The target is a type II toxin-antitoxin system RelE/ParE family toxin from Rhizobium.

Target sequence: MVAYRFYARADEAQDKIWSDTVEASGEKPADACILGLHAYLQRLCRDRLIWRRLPQRLAVQRSAYIGRYEHHYVFLREFDSGDLGVMSVLQNV

Starting nanobody, numbered sequentially along the chain: QVQLQESGGGLEQPGGSLRLSCATSGVRIEYLTMGWYRQAPGKQRELVATFYLDGDTDYADFVEGRFTISRDNAKNTVYLQMNGLRPEDTAVYYCHAERPSYGPGPPPHYWGQGTQVTVSS

Co-folded model of the target and the binder:
């Protein structure tokens, strides 16, 4: 079964998303946002057909992809094991 | 602080049924990816069933529709209903939980102590 892992930069972005959401809306909406992100990543691990390739000029590695969850872009790579690496999370402005 | 305790194992005949329970404490189970693994003597531990964060479920091929994983949020407990038991289902069954991580590295995960299931004629 494919799994996913966070790079340090993506984890920092996740922390910021949580804390910003707490400040704006409270802990319950913040928890829901983060759980939804992880549920989305779990769905990606189960369904490779929904992965979208990152444009070539932006790709650092041959196995780079992009996803969207709500107001965020998620930048992804595939490890040799088939596992999904979450490289960064950026706000979709 | 997250603790998992399995129960419901025992001895059954082929074709029989058992319901395993995994009582969870320290965190609400809707925040966890829950699952069941099994390990027969001399074999590696293998995934049996998963209950994902979005409520979707998945099963190993060998389950062949005989087992059902379910979650009761009010009791903070996950179950494995095992029907049509076979001698090859004989194993120690482990409850497993994985928590979304806010730090670098692999997500934290937790194991129960296991409950023995024995199927013999």
């Amino acid at each position: 079964m494919v799994a996913y892992r966070f790079y340090a930069r993506a984890d920092e972005a996740q922390d910021k998303i949580w804390s910003d959401t707490v400040e704006a809306s409270g802990e319950k909406p913040a928890d829901a946002c983060i759980l939804g992100l992880h549920a989305y990543l779990q769905r990606l691990c189960r369904d490779r057909l929904i992965w979208r390739r990152l444009p070539q000029r932006l790709a650092v590695q041959r196995s780079a992809y992009i996803g969207r969850y709500e107001h965020h872009y998620v930048f992804l790579r595939e490890f040799d094991s088939g596992d999904l690496g979450v490289m960064s999370v950026l706000q979709n402005v | 602080q997250v603790q998992l305790q399995e129960s419901g194992g025992g001895l059954e005949q082929p074709g029989g049924s058992l319901r395993l329970s995994c009582a969870t404490s320290g965190v609400r189970i809707e925040y966890l990816t829950m699952g069941w693994y099994r390990q027969a003597p001399g074999k590696q531990r293998e995934l049996v069933a998963t209950f994902y964060l979005d409520g979707d479920t998945d099963y190993a091929d060998f389950v062949e529709g005989r087992f059902t994983i379910s979650r009761d949020n009010a009791k903070n407990t996950v179950y494995l209903q095992m029907n049509g038991l076979r001698p090859e289902d004989t194993a120690v069954y482990y409850c497993h939980a994985e928590r979304p991580s806010y730090g670098p590295g692999p997500p934290p995960h937790y194991w129960g102590q296991g409950t023995q299931v024995t199927v013999s004629s």

Nothing here is measured in a lab: every structure and every outcome is a computed prediction.

Would the Asp58Lys, Ser101Gly design be expected to bind more weakly or more strongly than the reference (the best design so far, initially the starting nanobody)?

Prediction: More weakly, most likely, so the reference stays. In CDR2, Asp58 grazes target Met1, while Lys58 grazes target Arg46, a like charge. In CDR3, Gly101 trades serine's faint contacts with target Gln14 and His38 for a backbone hydrogen bond to Gln14. Charge repulsion or a looser loop could outweigh that bond.

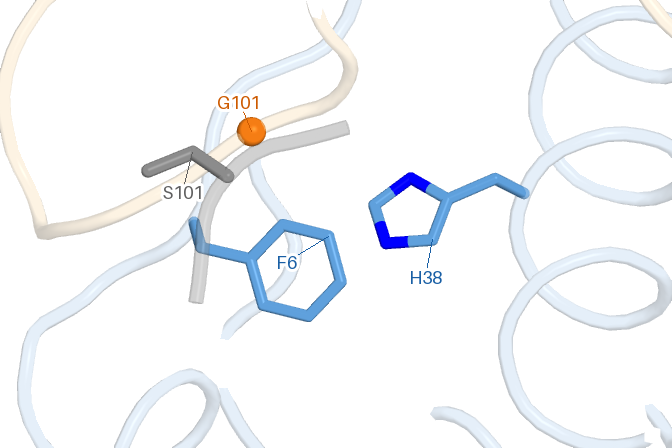
Ser101Gly near target Phe6 and His38, with old side chains gray, new ones orange and target residues blue. Dashes in these pictures mark polar contacts in a single prediction; only those that persist from model to model count as bonds in the text.

Should the Ser101Val, Tyr102Asp design be considered a downgrade from the reference?

Prediction: Yes, a downgrade, and it is dropped. The model cannot place this binder with confidence. The reference's Tyr102 packs against target Gln14 and Ile34. Aspartate removes that ring and brings negative charge toward target Asp11 and Asp15, a plausible penalty, though the valine may contribute.

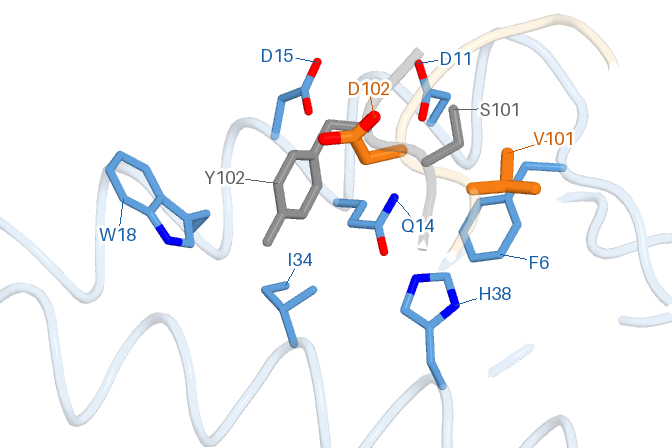
Ser101Val and Tyr102Asp near target Asp11, Gln14, Asp15 and Ile34.

Does the Pro100Leu, Pro104Leu design retain, exceed or fall short of the reference's predicted binding?

Prediction: It exceeds it and becomes the reference. Leu100 rests on target His38, as the proline did. Pro104 only brushes target Phe6, but Leu104 packs against Phe6 and Tyr7 and makes a backbone-to-backbone hydrogen bond with Phe6. Binder Gly103 also bonds to that backbone, and Ser101 now packs on target Tyr4 and bonds to its backbone, while Tyr102 leaves target Ile34. Unlike proline, leucine has a backbone NH and little conformational restraint, which may let CDR3 lie along the target's strand. Neither change is tested alone.

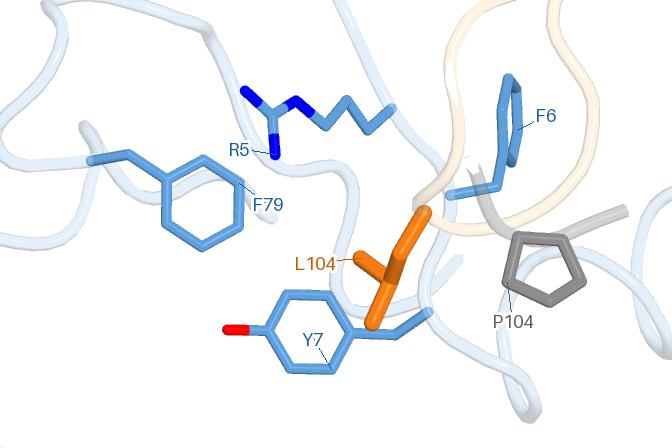
Pro104Leu beside target Arg5, Phe6 and Tyr7, with the earlier binder overlaid on the new pose.

Would the Leu53Val, Ser101Arg design be expected to bind more weakly or more strongly than the reference?

Prediction: Far more weakly, and it is discarded. No reliable pose emerges. The reference's Leu53, in CDR2, lies against Leu35, His38, Ala39 and Gln42 of a target helix, and valine may be too short to cover them. Arginine may also be too large for serine's place against target Tyr4.

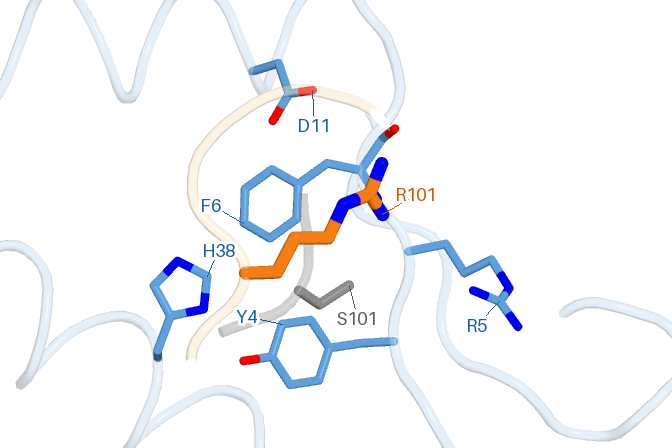
Ser101Arg near target Tyr4, Phe6 and His38.

Is the Gly103Met, Leu104Glu design a step down from the reference?

Prediction: Yes, a large one, so the reference stands. Met103 packs against target Arg5, Phe6, Tyr7 and Phe79, but the backbone bonds from glycine to Phe6 and Asp11 are gone. Glu104 loses leucine's packing and strand bond and sits near the like-charged target Asp11. New packing apparently cannot make up for lost backbone pairing and added repulsion.

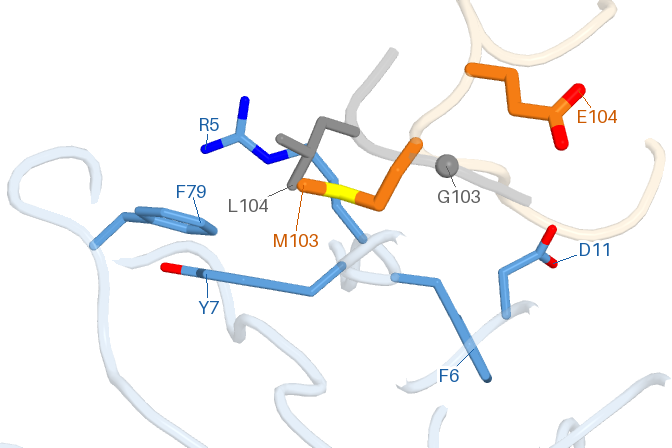
Gly103Met and Leu104Glu near target Phe6, Tyr7, Asp11 and Phe79.

Determine whether the Ser101Gly, Tyr102Phe design retains, exceeds or falls short of the reference's predicted binding.

Prediction: It falls short and is set aside. Phe102 keeps tyrosine's packing on target Asp11 and Gln14 and adds His38, while binder Tyr31 gains a hydrogen bond to target Asp31. Gly101, however, gives up serine's bond and packing with target Tyr4, which looks the likelier cost.

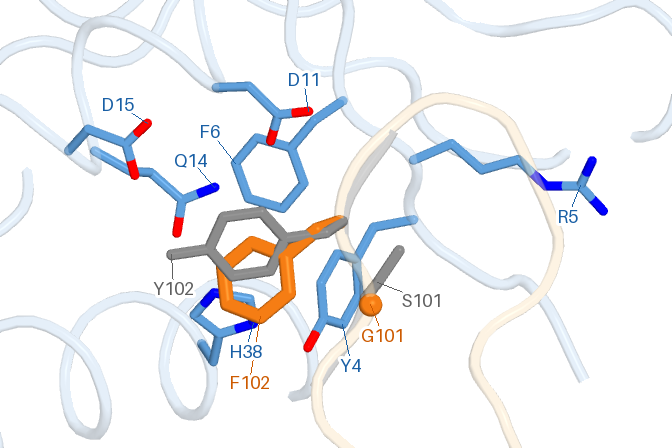
Ser101Gly and Tyr102Phe near target Tyr4, Asp11, Gln14 and His38.

Would the Tyr31Met, Gly103Arg design be expected to bind more weakly or more strongly than the reference?

Prediction: Much more weakly, and neither change is kept. In CDR1, Met31 preserves tyrosine's contact with target Leu35 but loses the one with Asp31. Arg103 forms a salt bridge with target Asp11, yet forfeits glycine's backbone bonds to Phe6 and Asp11. Methionine loses the same bonds here, suggesting that the loop needs glycine's small size or flexibility to pair with the strand.

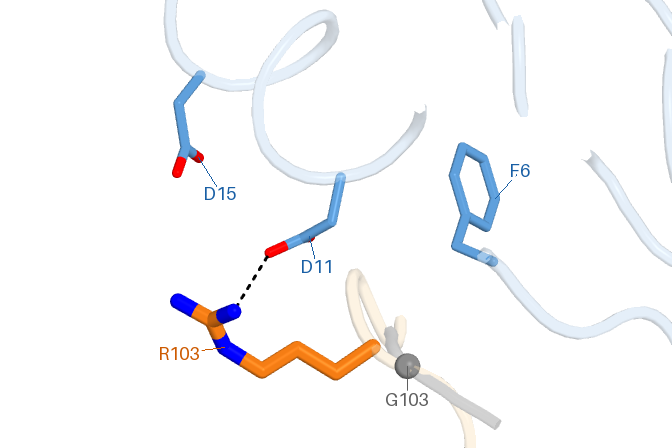
Gly103Arg near target Phe6, Asp11 and Asp15.

Should the Thr33Ser, Leu53Ile design count as a downgrade from the reference?

Prediction: Yes, a severe one, and it is dropped. Its pose is too uncertain to read. In the reference, Thr33 of CDR1 and the backbone of Leu53 both hydrogen-bond to target Gln42. Serine keeps the hydroxyl but loses a methyl, and isoleucine branches closer to the backbone than leucine. Even these conservative changes may disturb a close fit on the helix.

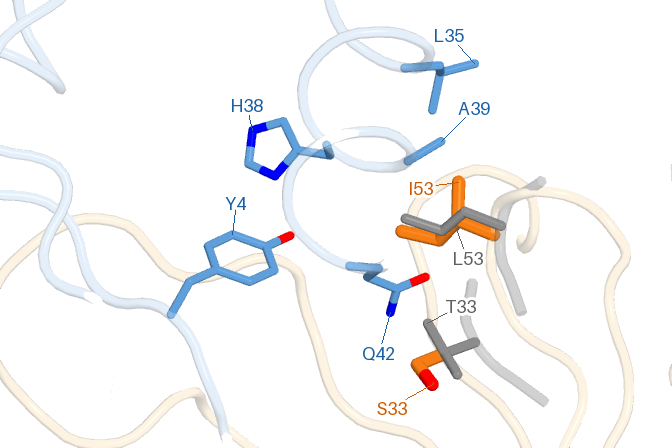
Thr33Ser and Leu53Ile near target Leu35, His38, Ala39 and Gln42.

Does the Leu100Met, Tyr102Gly design match, exceed or fall short of the reference's predicted binding?

Prediction: It roughly matches it, so the reference is unchanged. Met100 keeps leucine's contact with target His38 and reaches Leu35 too. Gly102 gives up the ring's packing on target Asp11 and Gln14, and binder Gly103 loses its bond to Asp11. Either the gains and losses cancel, or the tyrosine contributes little.

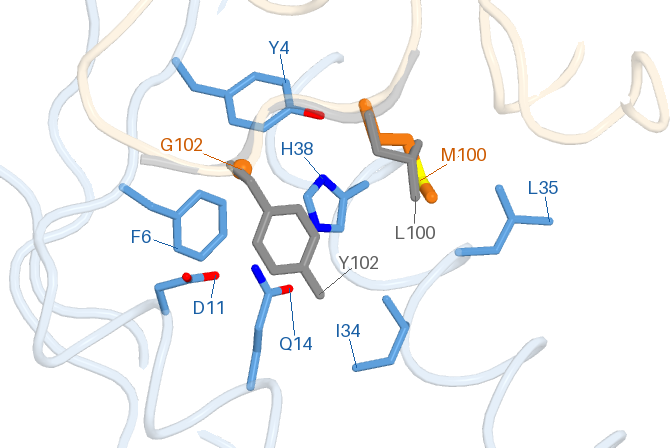
Leu100Met and Tyr102Gly near target Asp11, Gln14, Leu35 and His38.

Would the Leu53Ile, Ser101Gly design be expected to bind more weakly or more strongly than the reference?

Prediction: Far more weakly, and it is discarded. Ile53 keeps most of leucine's helix contacts but misses target Leu35. Gly101 again loses its hold on target Tyr4, and binder Tyr31 again bonds to target Asp31. The drop is larger than when Ser101Gly accompanies Tyr102Phe, hinting that isoleucine has a cost of its own.

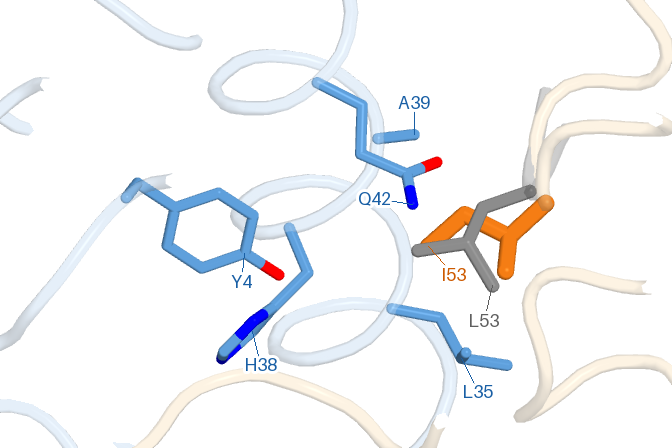
Leu53Ile beside target Leu35, His38, Ala39 and Gln42.

Is the Tyr31Phe, Tyr52Arg design a downgrade from the reference?

Prediction: Yes, a large one, and the reference stays. The model finds no convincing arrangement for the pair. The reference's Tyr52, in CDR2, packs against target Met1, Gln42 and Arg46, so arginine would replace a ring with a positive charge beside Arg46. That seems more disruptive than removing the hydroxyl from Tyr31, which rests on target Asp31 and Leu35.

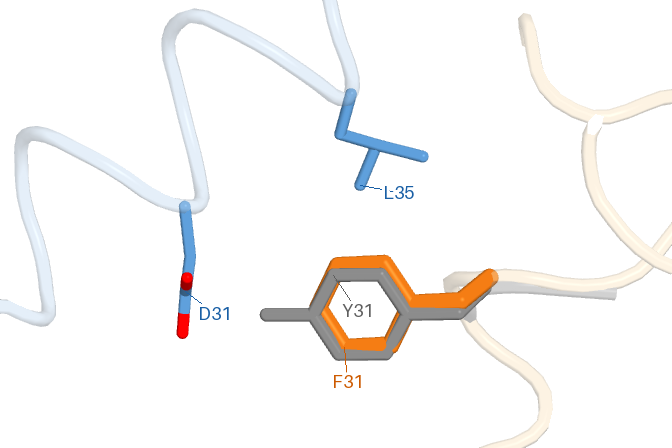
Tyr31Phe near target Asp31 and Leu35, with the variant overlaid on the reference's pose.

Determine whether the Tyr102Arg, His109Gln design retains, exceeds or falls short of the reference's predicted binding.

Prediction: It exceeds it and becomes the reference. Where tyrosine packs on target Asp11 and Gln14, Arg102 packs on Asp11 and forms salt bridges with both Asp11 and Asp15. Binder Ser101 also gains contact with target Phe6. Position 109, in CDR3, has no lasting target contact before or after. A long, positive side chain meeting two acids is the likely explanation, though it is not tested alone.

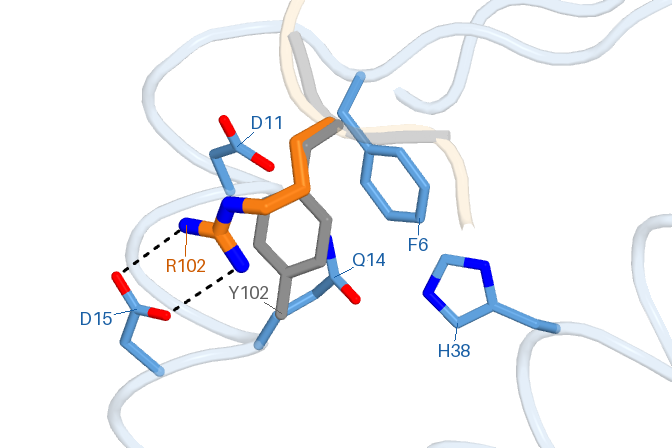
Tyr102Arg near target Asp11, Gln14 and Asp15.

Would the Glu98Lys, Leu104Gly design be expected to bind more weakly or more strongly than the reference?

Prediction: Much more weakly, and it is set aside. Neither residue at CDR3 position 98 touches the target steadily. Gly104 keeps the backbone bond to target Phe6 but loses leucine's packing on Phe6 and Tyr7 and its backbone bond to Arg5. Binder Tyr52 and Arg102 also lose packing on target Met1 and Asp11, respectively. The leucine side chain probably matters, though the charge reversal could act indirectly.

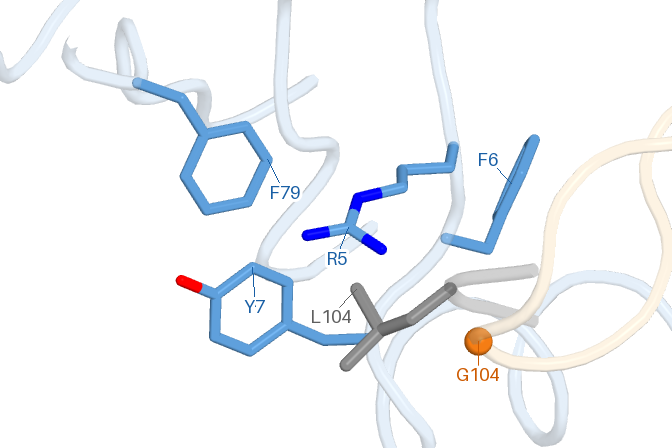
Leu104Gly beside target Arg5, Phe6, Tyr7 and Phe79.

Should the Tyr31Phe, Leu100Phe design be considered a downgrade from the reference?

Prediction: No, essentially a lateral move, and the reference stays. Phe31 still packs on target Asp31 and Leu35 but cannot make tyrosine's hydrogen bond to Asp31. Phe100 extends from target His38 to Ile34 and Leu35, while binder Ser101 loses contact with target Phe6. Both positions seem to allow some variety in hydrophobic shape. This also casts suspicion on the arginine in the Tyr31Phe, Tyr52Arg design.

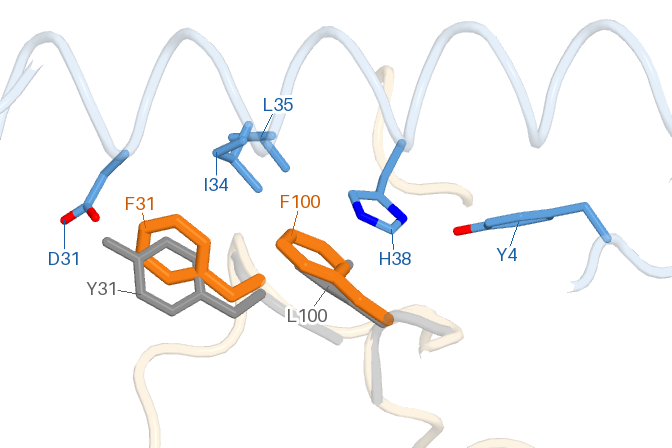
Tyr31Phe and Leu100Phe near target Asp31, Ile34, Leu35 and His38.

Does the Thr33Leu, Tyr52Lys design retain, exceed or fall short of the reference's predicted binding?

Prediction: It falls far short and is dropped. Neither new residue holds a target contact, so threonine's bond to Gln42 and tyrosine's packing on Met1, Gln42 and Arg46 disappear. Binder Leu53 also loses its bond to Gln42, and binder Asp54 and Asp56 their salt bridges to Arg46. These contacts appear to support one another.

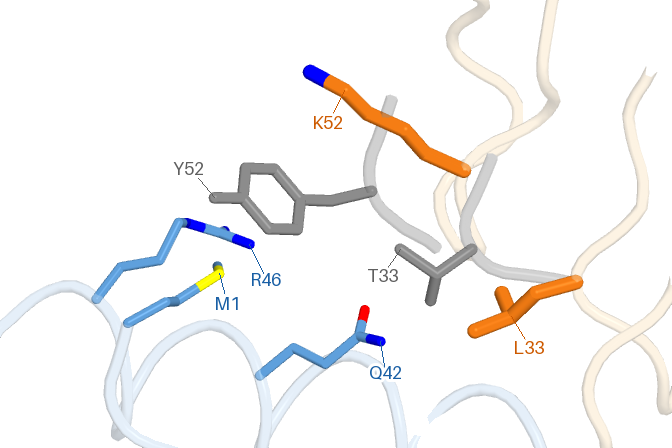
Thr33Leu and Tyr52Lys near target Met1, Gln42 and Arg46.

Would the Leu53Gln, Gly103Met design be expected to bind more weakly or more strongly than the reference?

Prediction: Far more weakly, and neither change is kept. There is no trustworthy pose to inspect. Glutamine would put a polar amide where leucine covers target Leu35 and Ala39, and methionine replaces the glycine that pairs with target Phe6. Either could be responsible.

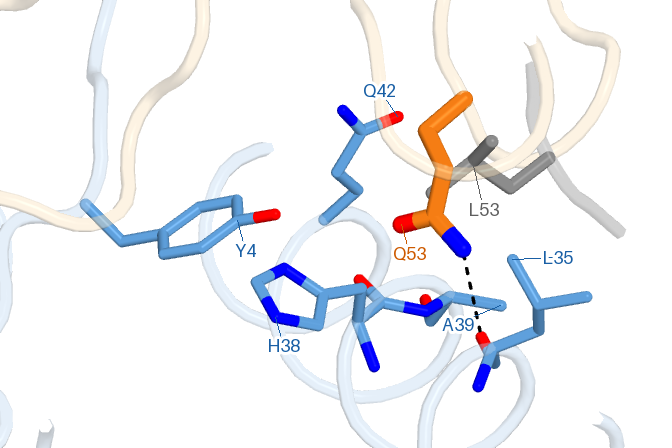
Leu53Gln near target Leu35, His38, Ala39 and Gln42.

Is the Asp54Asn, Ser101Val design a step down from the reference?

Prediction: Yes, a long way down, so the reference stands. The binder shifts, and neutral Asn54 rests on target Gly36 and Ala39 in place of aspartate's salt bridge to Arg46. Val101 still contacts target Tyr4 but lacks serine's hydroxyl and loses Phe6. Binder Tyr31 and Tyr52 lose packing, while Thr33 and framework Tyr37 and Leu47 gain it on target Gln42, Met1 and Arg46, respectively. The original polar contacts may help fix the binder's orientation.

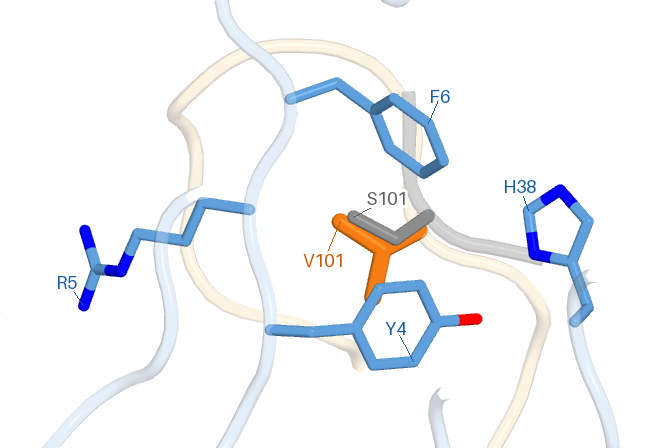
Ser101Val near target Tyr4, Phe6 and His38.

Determine whether the Asp56Leu, Arg102Leu design retains, exceeds or falls short of the reference's predicted binding.

Prediction: It falls well short and is discarded. Leu56 only skims target Arg46, and Leu102 makes no stable contact, so their predecessors' salt bridges to Arg46, Asp11 and Asp15 are gone. Binder Tyr52, Ser101 and Gly103 each lose a contact too. Hydrocarbon side chains seem poor partners for these charged patches, though the two losses cannot be separated.

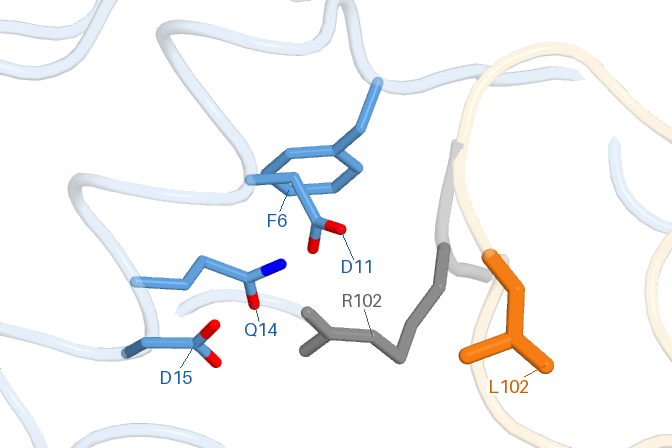
Arg102Leu near target Asp11, Gln14 and Asp15.

Would the Leu53Phe, Leu100Gly design be expected to bind more weakly or more strongly than the reference?

Prediction: Much more weakly, and it is dropped. The model cannot settle on a pose. Phenylalanine may be too bulky for leucine's place on the target helix, while glycine removes the side chain at 100 that covers target His38.

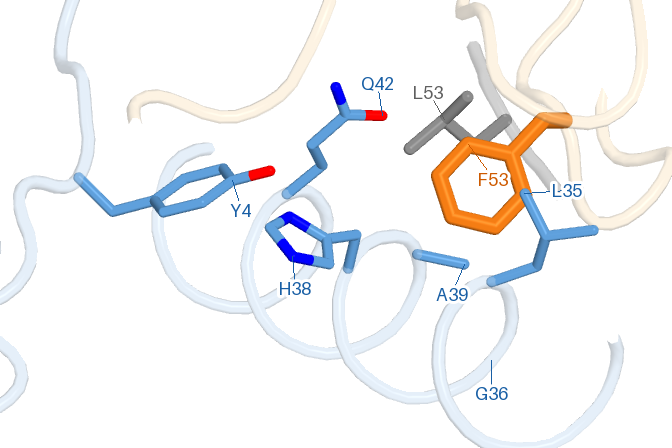
Leu53Phe near target Leu35, His38, Ala39 and Gln42.

The best design overall carries Pro100Leu, Tyr102Arg, Pro104Leu and His109Gln. It is predicted to bind far better than the starting nanobody, with moderate confidence in the modelled interface.

Final sequence: QVQLQESGGGLEQPGGSLRLSCATSGVRIEYLTMGWYRQAPGKQRELVATFYLDGDTDYADFVEGRFTISRDNAKNTVYLQMNGLRPEDTAVYYCHAERLSRGLGPPPQYWGQGTQVTVSS

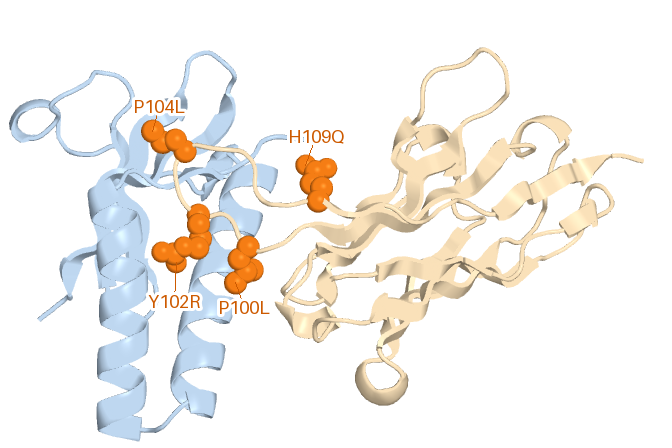
The final complex, with the target pale blue, the binder pale orange and the side chains that differ from the start shown as orange spheres.

The predictions favor a CDR3 that lies along the target's strand from Tyr4 to Tyr7. That calls for a small hydroxyl side chain at binder position 101, glycine at 103, and at 104 a leucine that offers both backbone bonding and hydrophobic packing on target Phe6 and Tyr7. Arginine at 102 suits target Asp11 and Asp15.

Along the target helix, they favor binder Leu53 against Leu35, His38, Ala39 and Gln42, with Thr33 bonding to target Gln42. Target Arg46 is best met by the ring of binder Tyr52 and the negative charges of Asp54 and Asp56. There appears to be more freedom at binder position 100, where leucine, methionine or phenylalanine covers target His38, and at 31, where tyrosine or phenylalanine covers target Leu35.

Since every design pairs two changes, these preferences are inferences. They argue against acids near target Asp11 and Asp15, positive charges near target Arg46, bulky residues at binder position 103, and replacing binder Leu53 or Ser101, even with a close relative.